Scientist: The target is a glyoxalase-related protein domain-containing protein from Alphaproteobacteria. Its site consists mostly of strands and loops, and the binder is a nanobody.

Target: MHTFMDAKLMAKLLRQALAERGIDVSHAGCLELVARQFGLANWNILSARIEANAQPDSVPRHWTRAGRSLEKYRTGVDQAQSAAWIQSQPQTNQQTTESDFCTLMQSFGAASYRGKKLRLSAELKSVDVAGGLTIWLRVDGPAGSIRFENLESFSQDGPISSNTDWVGREIVLEVPEEALSVHYGFYLKGRGKGLARAMVLEEVPSTTPLSAGKGRRLDGPTNLRFDL

Starting nanobody: QVQLQESGGGLVQAGGSLRLTCALSERDFSILVMGWFRQPPGKEREFVASLYRFSGITHYTDSVKGRFTISRDNAENTLYLQMNSLKTEDTAVYYCAAIGIFGSFRNQKDYYWGQGTQVTVSS

In silico complex, binder last:
């Protein structure tokens, strides 16, 4: 599917091609013809749809949009799927880098959950995701984060990428007695579109296995001398 | 990438007030928590107050509750600590800190500190 910049280029090229055949159509006329090729009545409608896709309609109610290079992202709600989404914006002169990300998140006080375990679960769907799409859960104390999980170190059931239809993901963390706040959400790293639905944060039994018990990738080389 | 610069420290008599300011070098929406820590003479650095950027949730250590207020400006470029009813035990180097959304013990890049500002409370 073409972007707004592609549509203007299409109109310019269309005008060139028509002129080569002795047909004189204005640039504005070619813009209208391109809109008709997209199945729309006129250029104002096509331009408005392209601009709406490039600018977020809404942040889901009671959620917060945060991250790095947020101008490269849009967010919204897919009402038909009951899903929130995050999408990178295509721009001609900017590319999404590996450090760029956008999250939708919520926060609350930890008081009711101290000494307990929490499970965050969601269904995730990725469309053309290069960097990764995942949920995250963070428990903070006075000196900052005391528990954090984003599945990035998992060898299985970690972040999803490329094109993946709805899959479940979950995080189980303790809430220590010193906890002050809990923060959670889902994020998209790099380019693509990520969707989340069926998000649940719930207290679970103390016997529930912690997510830290799953396999993990190393952050880098370690124990290269085989003496640990 | 984000740099923090404290100001507003100084010498004040017990019972007095000071307002500490922390300027962020740039607007970075990946920062989740901003806060103040202090290091009293001969002691380890300790938590004073924190503010969660998007929720507005605040936390205070018990010894400063009711006396200190953490806040920020509308542009979210500046963090404040209003310190009232100062006591000699509040004497310390005060540090501004910021922690990113993915901040952890292994991700030092998302855990930022200022250079500190001296607060001295005389009797």
């Amino acid at each position: 599917m073409h972007t707004f910049m592609d549509a203007k280029l299409m109109a310019k090229l269309l005008r060139q091609a028509l002129a080569e055949r002795g047909i004189d159509v204005s640039h504005a006329g070619c813009l209208e013809l391109v809109a008709r090729q997209f199945g729309l009545a006129n250029w104002n409608i096509l331009s408005a749809r392209i601009e709406a896709n490039a600018q977020p309609d809404s942040v889901p109610r009671h959620w917060t949009r945060a991250g790095r290079s947020l101008e490269k992202y849009r967010t919204g709600v897919d009402q038909a799927q009951s899903a929130a989404w995050i999408q990178s914006q295509p721009q001609t002169n900017q590319q999404t880098t590996e450090s760029d990300f956008c999250t939708l998140m919520q926060s609350f006080g930890a008081a009711s959950y101290r000494g307990k375990k929490l499970r965050l679960s969601a269904e995730l769907k990725s469309v053309d995701v290069a960097g990764g799409l995942t949920i995250w859960l963070r428990v903070d104390g006075p000196a900052g984060s005391i528990r954090f999980e984003n599945l990035e170190s998992f060898s299985q059931d970690g972040p999803i990428s490329s094109n993946t239809d709805w899959v479940g993901r979950e995080i189980v963390l303790e809430v220590p007695e010193e906890a002050l706040s809990v923060h959670y959400g889902f994020y998209l790293k790099g380019r693509g579109k990520g969707l989340a639905r069926a998000m649940v944060l719930e207290e679970v039994p103390s016997t529930t296995p912690l997510s830290a018990g799953k396999g993990r990738r190393l952050d880098g080389p370690t124990n290269l001398r085989f003496d640990l | 990438q984000v740099q923090l610069q404290e100001s507003g420290g100084g010498l004040v008599q017990a019972g007095g007030s000071l307002r500490l300011t922390c300027a962020l070098s740039e607007r970075d929406f990946s920062i989740l928590v901003m806060g103040w820590f202090r290091q009293p003479p001969g002691k380890e650095r300790e938590f004073v107050a924190s503010l969660y950027r998007f929720s507005g949730i605040t936390h205070y250590t018990d010894s400063v509750k009711g006396r200190f207020t953490i806040s920020r400006d509308n542009a979210e470029n500046t963090l404040y600590l209003q310190m009232n009813s100062l006591k000699t035990e509040d004497t310390a180097v005060y540090y501004c800190a910021a922690i990113g959304i993915f901040g952890s013990f292994r991700n030092q890049k998302d855990y930022y500190w200022g250079q500190g500002t001296q607060v001295t409370v005389s009797s």

Colleague: Both the structures and the outcomes, judged at the interface, are computed rather than measured. Numbering is sequential along each chain, with no antibody scheme.

Scientist: What does I99H+I101D do? In CDR3, Ile99 grazes target Arg138, Ala143 and Gly144, while Ile101 rests against target Phe101 and Trp136.

Colleague: The candidate ranks far worse, with no reliable pose. A charge beside those aromatic rings is probably costly, though His99 may contribute.

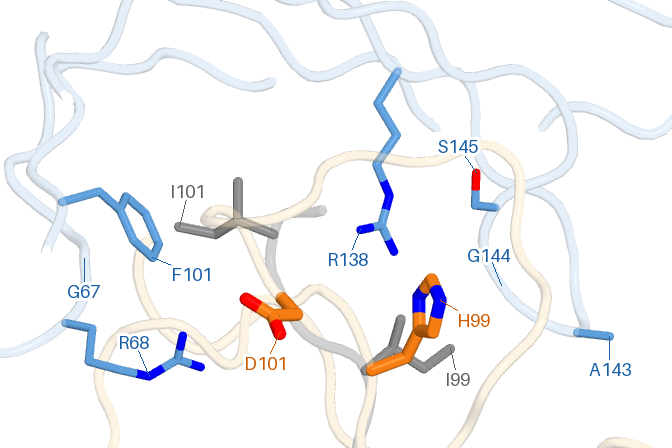
I99H+I101D overlaid on the parent pose near target Phe101 and Arg138, with old side chains gray, new ones orange and target residues blue. These views use one predicted model apiece and draw its polar contacts as dashes; only those that persist from model to model count as bonds in the text.

Scientist: And S30G+G100S? Binder Ser30 hydrogen-bonds to target Gly67 and Arg68, and binder Gly100's backbone to target Arg138.

Colleague: Predicted affinity decreases sharply, and the placement is uncertain. Losing serine's side chain may loosen CDR1, but the two effects can't be separated.

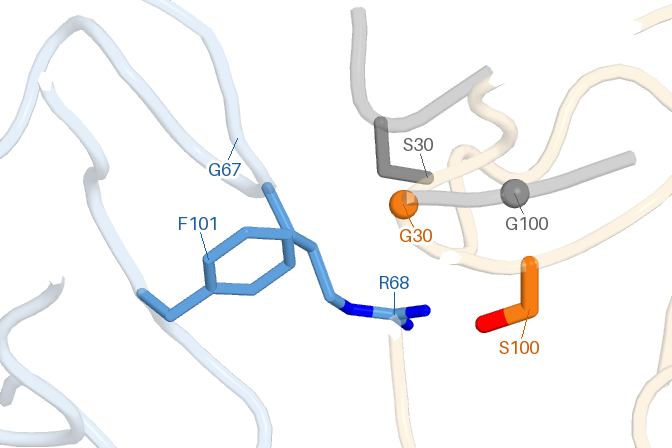
S30G+G100S with target Gly67, Arg68 and Phe101.

Scientist: I99P+Y112I changes two light contacts, near target Arg138 and Arg68 respectively. How does it fare?

Colleague: It ranks worse, without a dependable pose. Proline may distort the base of CDR3, or the tyrosine may support the loop.

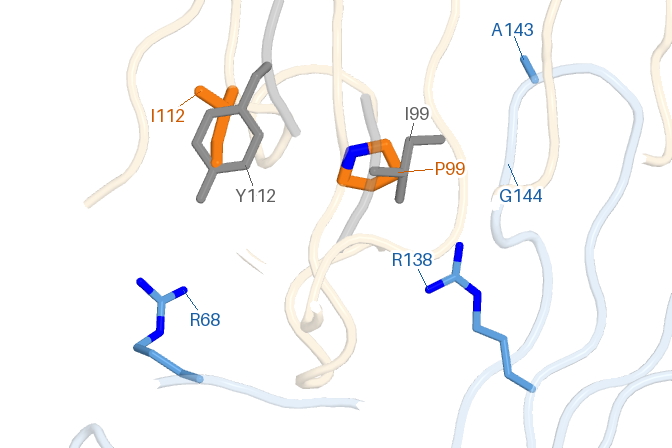
I99P+Y112I with target Arg68 and Arg138.

Scientist: What about S55P+G100L? Ser55 in CDR2 brushes target Ser107, and binder Gly100 has that backbone bond.

Colleague: The ranking holds about level, so the parent sequence stays. Leu100 keeps the bond to target Arg138, suggesting glycine isn't essential. Pro55 has no steady partner, and contacts with target Ala66 and Arg68 are lost elsewhere.

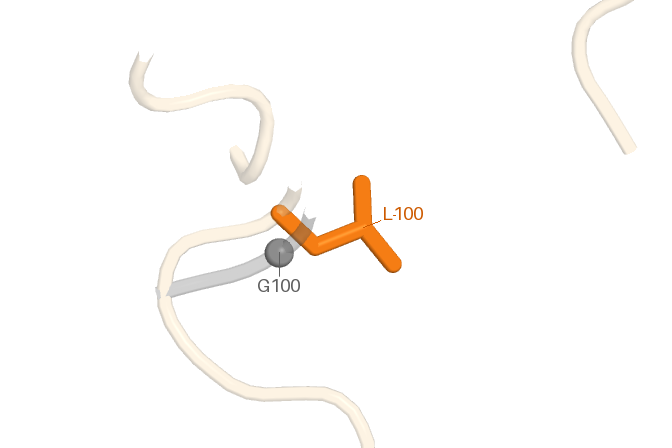
G100L, with no target residue close enough to draw.

Scientist: And Q108L, at a CDR3 residue with no lasting target contact?

Colleague: Predicted affinity decreases, and no trustworthy pose emerges. The contacts don't explain why.

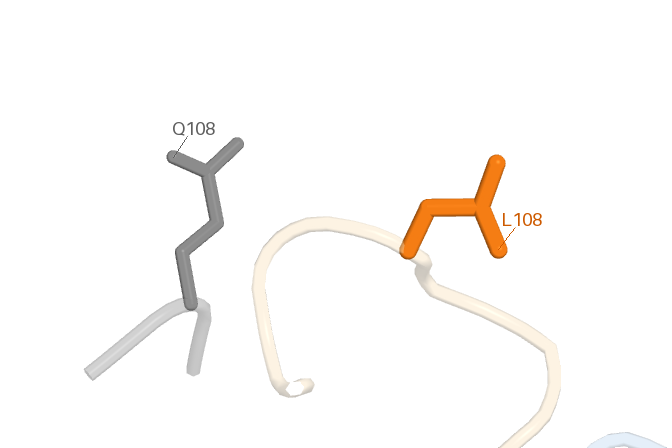
Q108L overlaid on the parent pose, with no target residue nearby.

Scientist: S30V+F102K alters the serine bonded to target Arg68, plus binder Phe102, which lies against target Phe101, Phe148 and Tyr187. What happens?

Colleague: This candidate ranks far worse and can't be placed reliably. Lysine probably suits that aromatic patch poorly, and valine lacks serine's hydroxyl; either could matter.

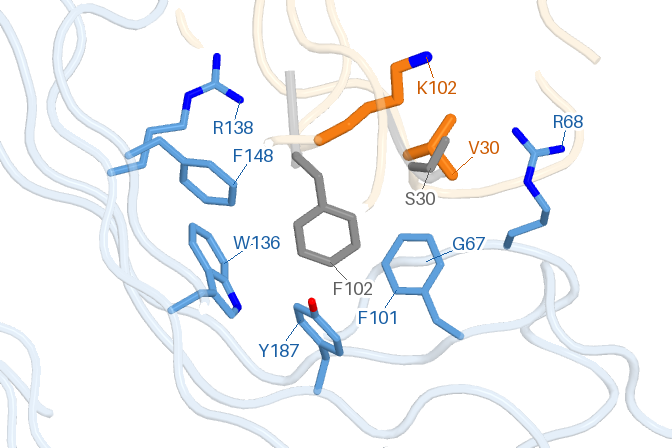
S30V+F102K with target Arg68, Phe101, Phe148 and Tyr187.

Scientist: What of Y52F? Tyr52 in CDR2 hydrogen-bonds to target Asp140 and touches target His183.

Colleague: It ranks about the same and isn't kept. Phe52 only leans on Asp140, but binder Ser50 and His59 gain contacts with target Pro142, which may compensate.

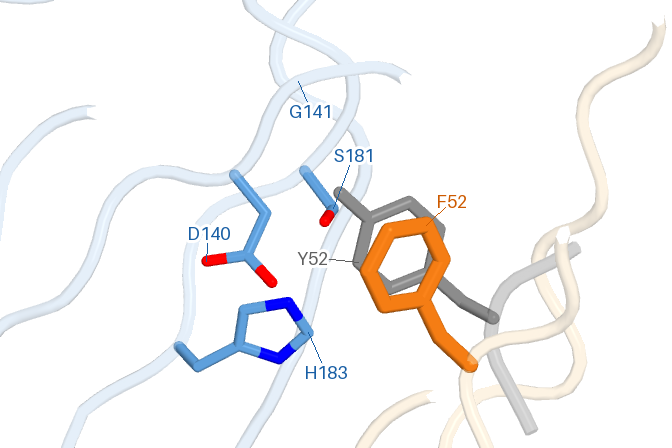
Y52F with target Asp140 and His183.

Scientist: And H59Q+F105R? Binder His59 sits against target Leu180, while binder Phe105 skims target Ser145.

Colleague: The pair ranks worse, leaving the pose uncertain. Losing a ring beside Leu180 could hurt, as could adding positive charge at an arginine-bearing site.

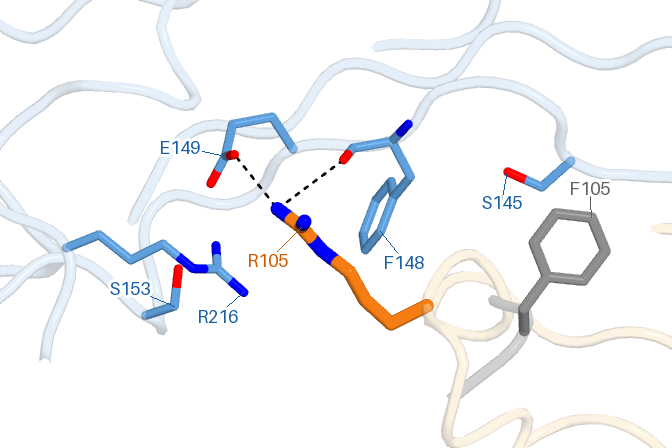
F105R with target Ser145, Phe148 and Arg216.

Scientist: How does H59F alone affect that Leu180 contact?

Colleague: Predicted affinity is essentially unchanged, and the parent sequence stands. Phe59 still meets target Leu180, so either ring seems adequate.

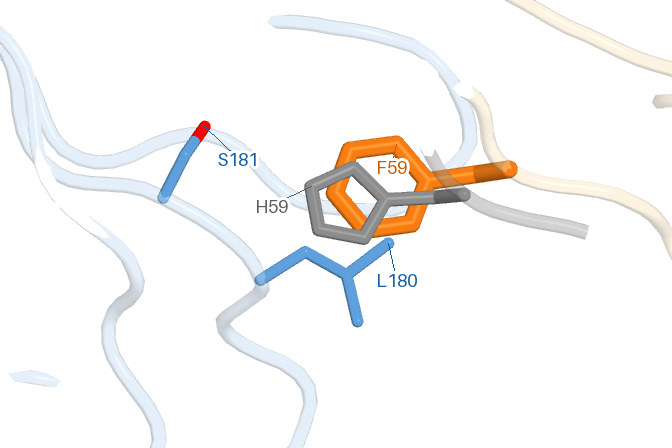
H59F with target Leu180 and Ser181.

Scientist: F102L+F105A replaces the binder's ring on the aromatic patch and the one skimming target Ser145. What follows?

Colleague: It ranks better and becomes the parent sequence. Leu102 retains target Phe101 and Tyr187, while Ala105 has no steady contact. Binder Ile101 now reaches target Met105, and binder Ser104 reaches target Phe148. Smaller hydrophobic side chains may let CDR3 settle closer, though neither replacement is isolated.

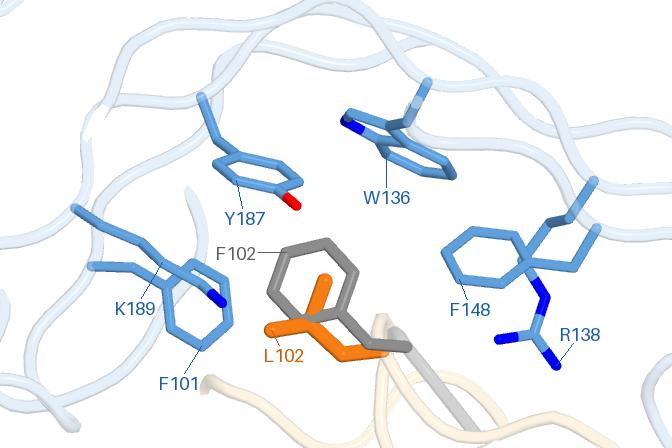
F102L with target Phe101, Phe148 and Tyr187.

Scientist: What about L32G+F54S? Leu32 in CDR1 contacts target Arg138 and His183; Phe54 in CDR2 covers target Thr64, Ala66 and Met105.

Colleague: Predicted affinity decreases greatly, with no convincing pose. Shrinking both side chains probably removes too much packing against the strands.

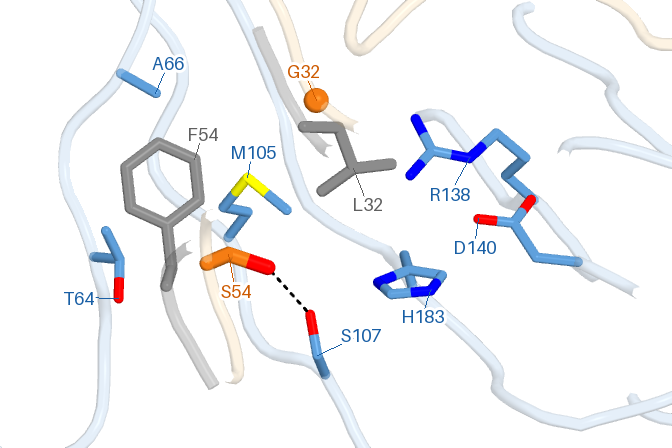
L32G+F54S with target Thr64, Ala66, Met105, Arg138 and His183.

Scientist: And I99E, where the isoleucine only grazes target Arg138, Ala143 and Gly144?

Colleague: Predicted affinity increases, and the replacement is carried forward. The pose shifts, with Glu99 forming a salt bridge to target Arg138 and hydrogen bonds to target Ser145's side chain and backbone. It likely satisfies polar groups that isoleucine cannot.

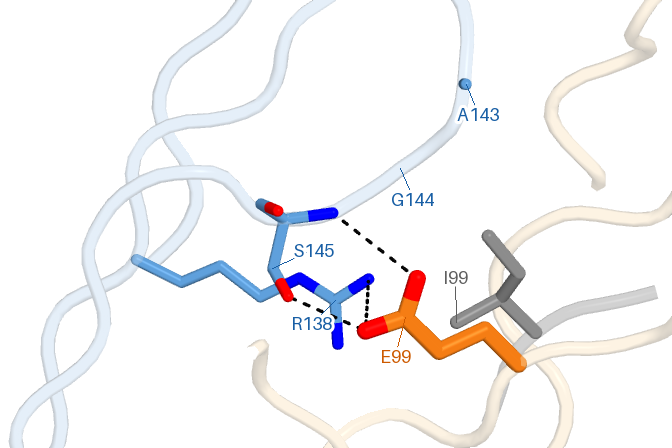
I99E with target Arg138 and Ser145.

Scientist: How about S50Y+I101E? Binder Ser50 bonds to target Pro142's backbone. Binder Ile101 touches target Met105 and Trp136, with its backbone bonded to target Arg138.

Colleague: That candidate ranks far worse, and its placement is unresolved. Tyrosine may crowd the target loop, and an acid again replaces a hydrophobic contact at 101.

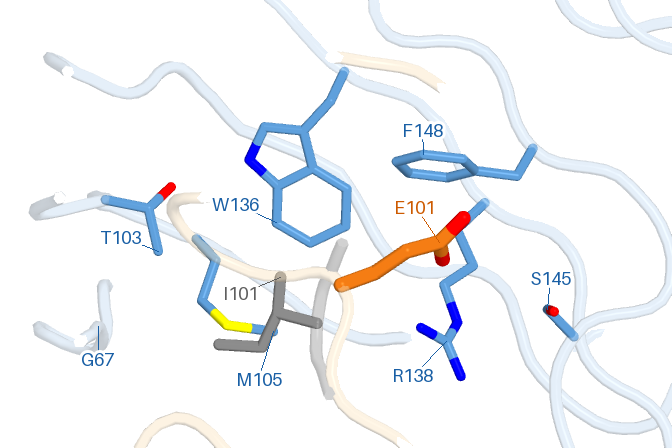
I101E overlaid on the parent pose, with target Met105, Trp136 and Arg138.

Scientist: And Y52R+E99R? Binder Tyr52 engages target Asp140, Gly141 and His183, while binder Glu99 holds target Arg138 and Ser145.

Colleague: There is a large decrease in predicted affinity, with no reliable pose. Arg99 would presumably repel Arg138, so this says little about Arg52 alone.

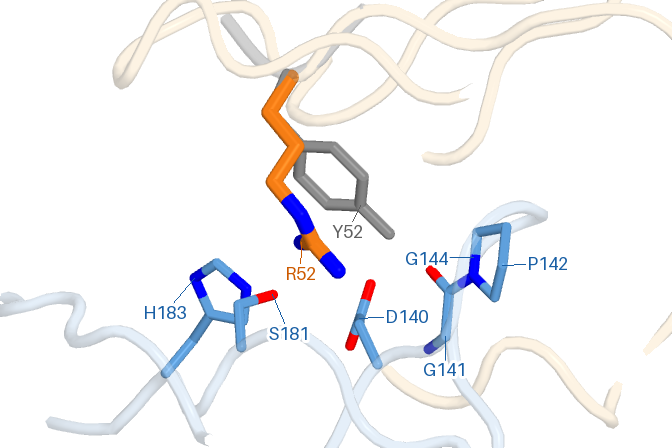
Y52R overlaid on the parent pose, with target Asp140, Gly141 and His183.

Scientist: What does F29D+S104P do? Binder Phe29 touches target Leu70 and shares a backbone hydrogen bond with target Gly67. Binder Ser104 now just brushes target Ser145 and Phe148.

Colleague: It ranks better, making it the parent sequence. Asp29 keeps both contacts, while Pro104 fits against Ser145 and Phe148 and its backbone bonds to target Arg217. The pose shifts: binder Ser30 loses packing against target Arg68, and binder Arg106 no longer sits near the like-charged target Arg216. Proline may steady CDR3, and aspartate may suit the nearby Arg68, but their shares are unknown.

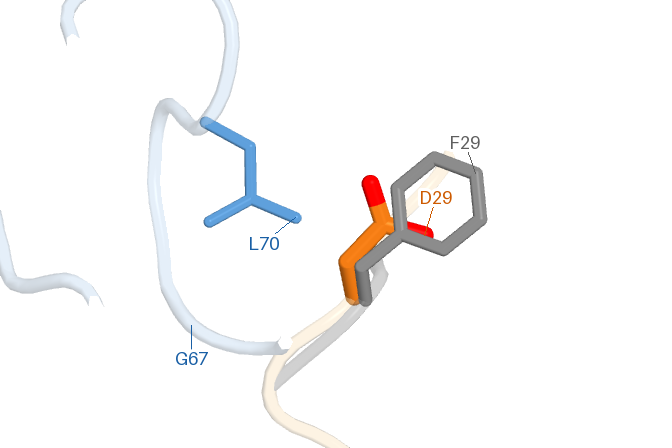
F29D with target Gly67 and Leu70.

Scientist: And R106Y? Binder Arg106 lightly touches target Ser153 and Arg217.

Colleague: The ranking hardly moves, so arginine stays. Tyr106 rests on Ser153, and binder Ser30 regains its packing against target Arg68. Those contacts apparently add little.

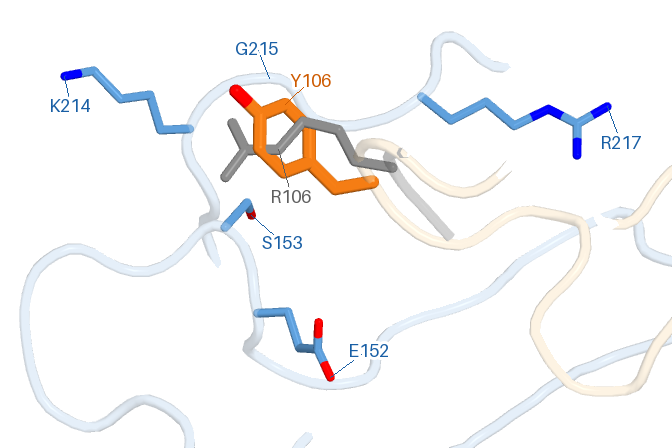
R106Y with target Ser153 and Arg217.

Scientist: What about F54Y+E99D? Binder Phe54 covers target Thr64, Ala66 and Met105, and binder Glu99 engages target Arg138 and Ser145.

Colleague: It ranks worse and is dropped. In a shifted pose, Tyr54 loses Met105, while Asp99 keeps the salt bridge but loses both Ser145 bonds. CDR2 also loses contacts with target Gly141 and Pro142, although binder Tyr111 gains bonds to target Ala143 and Gly144. Aspartate may be too short to reach both partners, but the added hydroxyl could also matter.

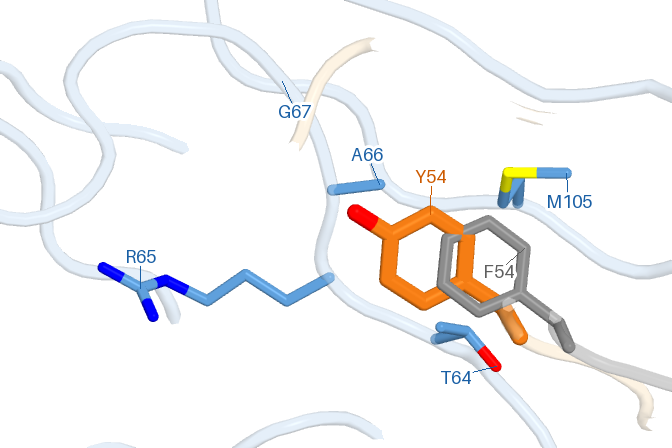
F54Y with target Thr64, Ala66 and Met105.

Scientist: Which design ranks best overall?

Colleague: The one carrying F29D+I99E+F102L+S104P+F105A. It ranks far better than the start, and its interface is predicted with confidence.

Final nanobody: QVQLQESGGGLVQAGGSLRLTCALSERDDSILVMGWFRQPPGKEREFVASLYRFSGITHYTDSVKGRFTISRDNAENTLYLQMNSLKTEDTAVYYCAAEGILGPARNQKDYYWGQGTQVTVSS

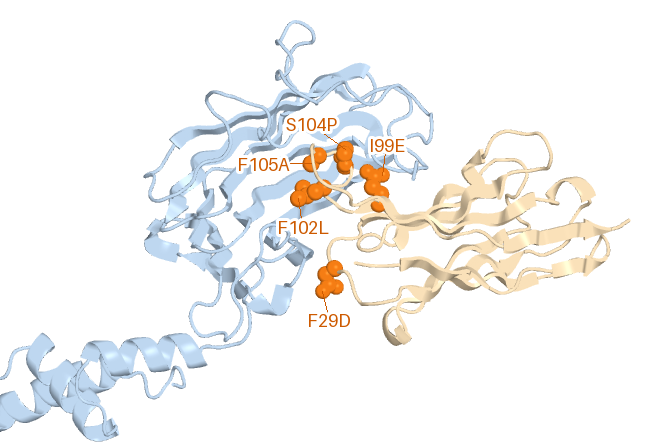
The final complex, with the target pale blue, the binder pale orange and side chains that differ from the start as orange spheres.

Scientist: So what does this target want from a binder?

Colleague: In CDR3, the predictions favor glutamate at 99, reaching target Arg138 and Ser145; that is the only gain traced to a single replacement. They also favor hydrophobic residues at 101 and 102 against target Met105, Trp136, Phe101 and Tyr187, with Pro104 and a small residue at 105 beside target Phe148.

Elsewhere, they favor keeping binder Ser30 by target Gly67 and Arg68, Leu32 and Phe54 against the target's strands, and rings at binder positions 52 and 59. Binder position 29 holds its backbone bond with either phenylalanine or aspartate.

They disfavor charges at binder positions 101 and 102, a positive or shortened side chain at 99, and stripping down 32 and 54, though all of that evidence comes from paired replacements. Leucine at 108 is disfavored on its own, for reasons the contacts don't reveal.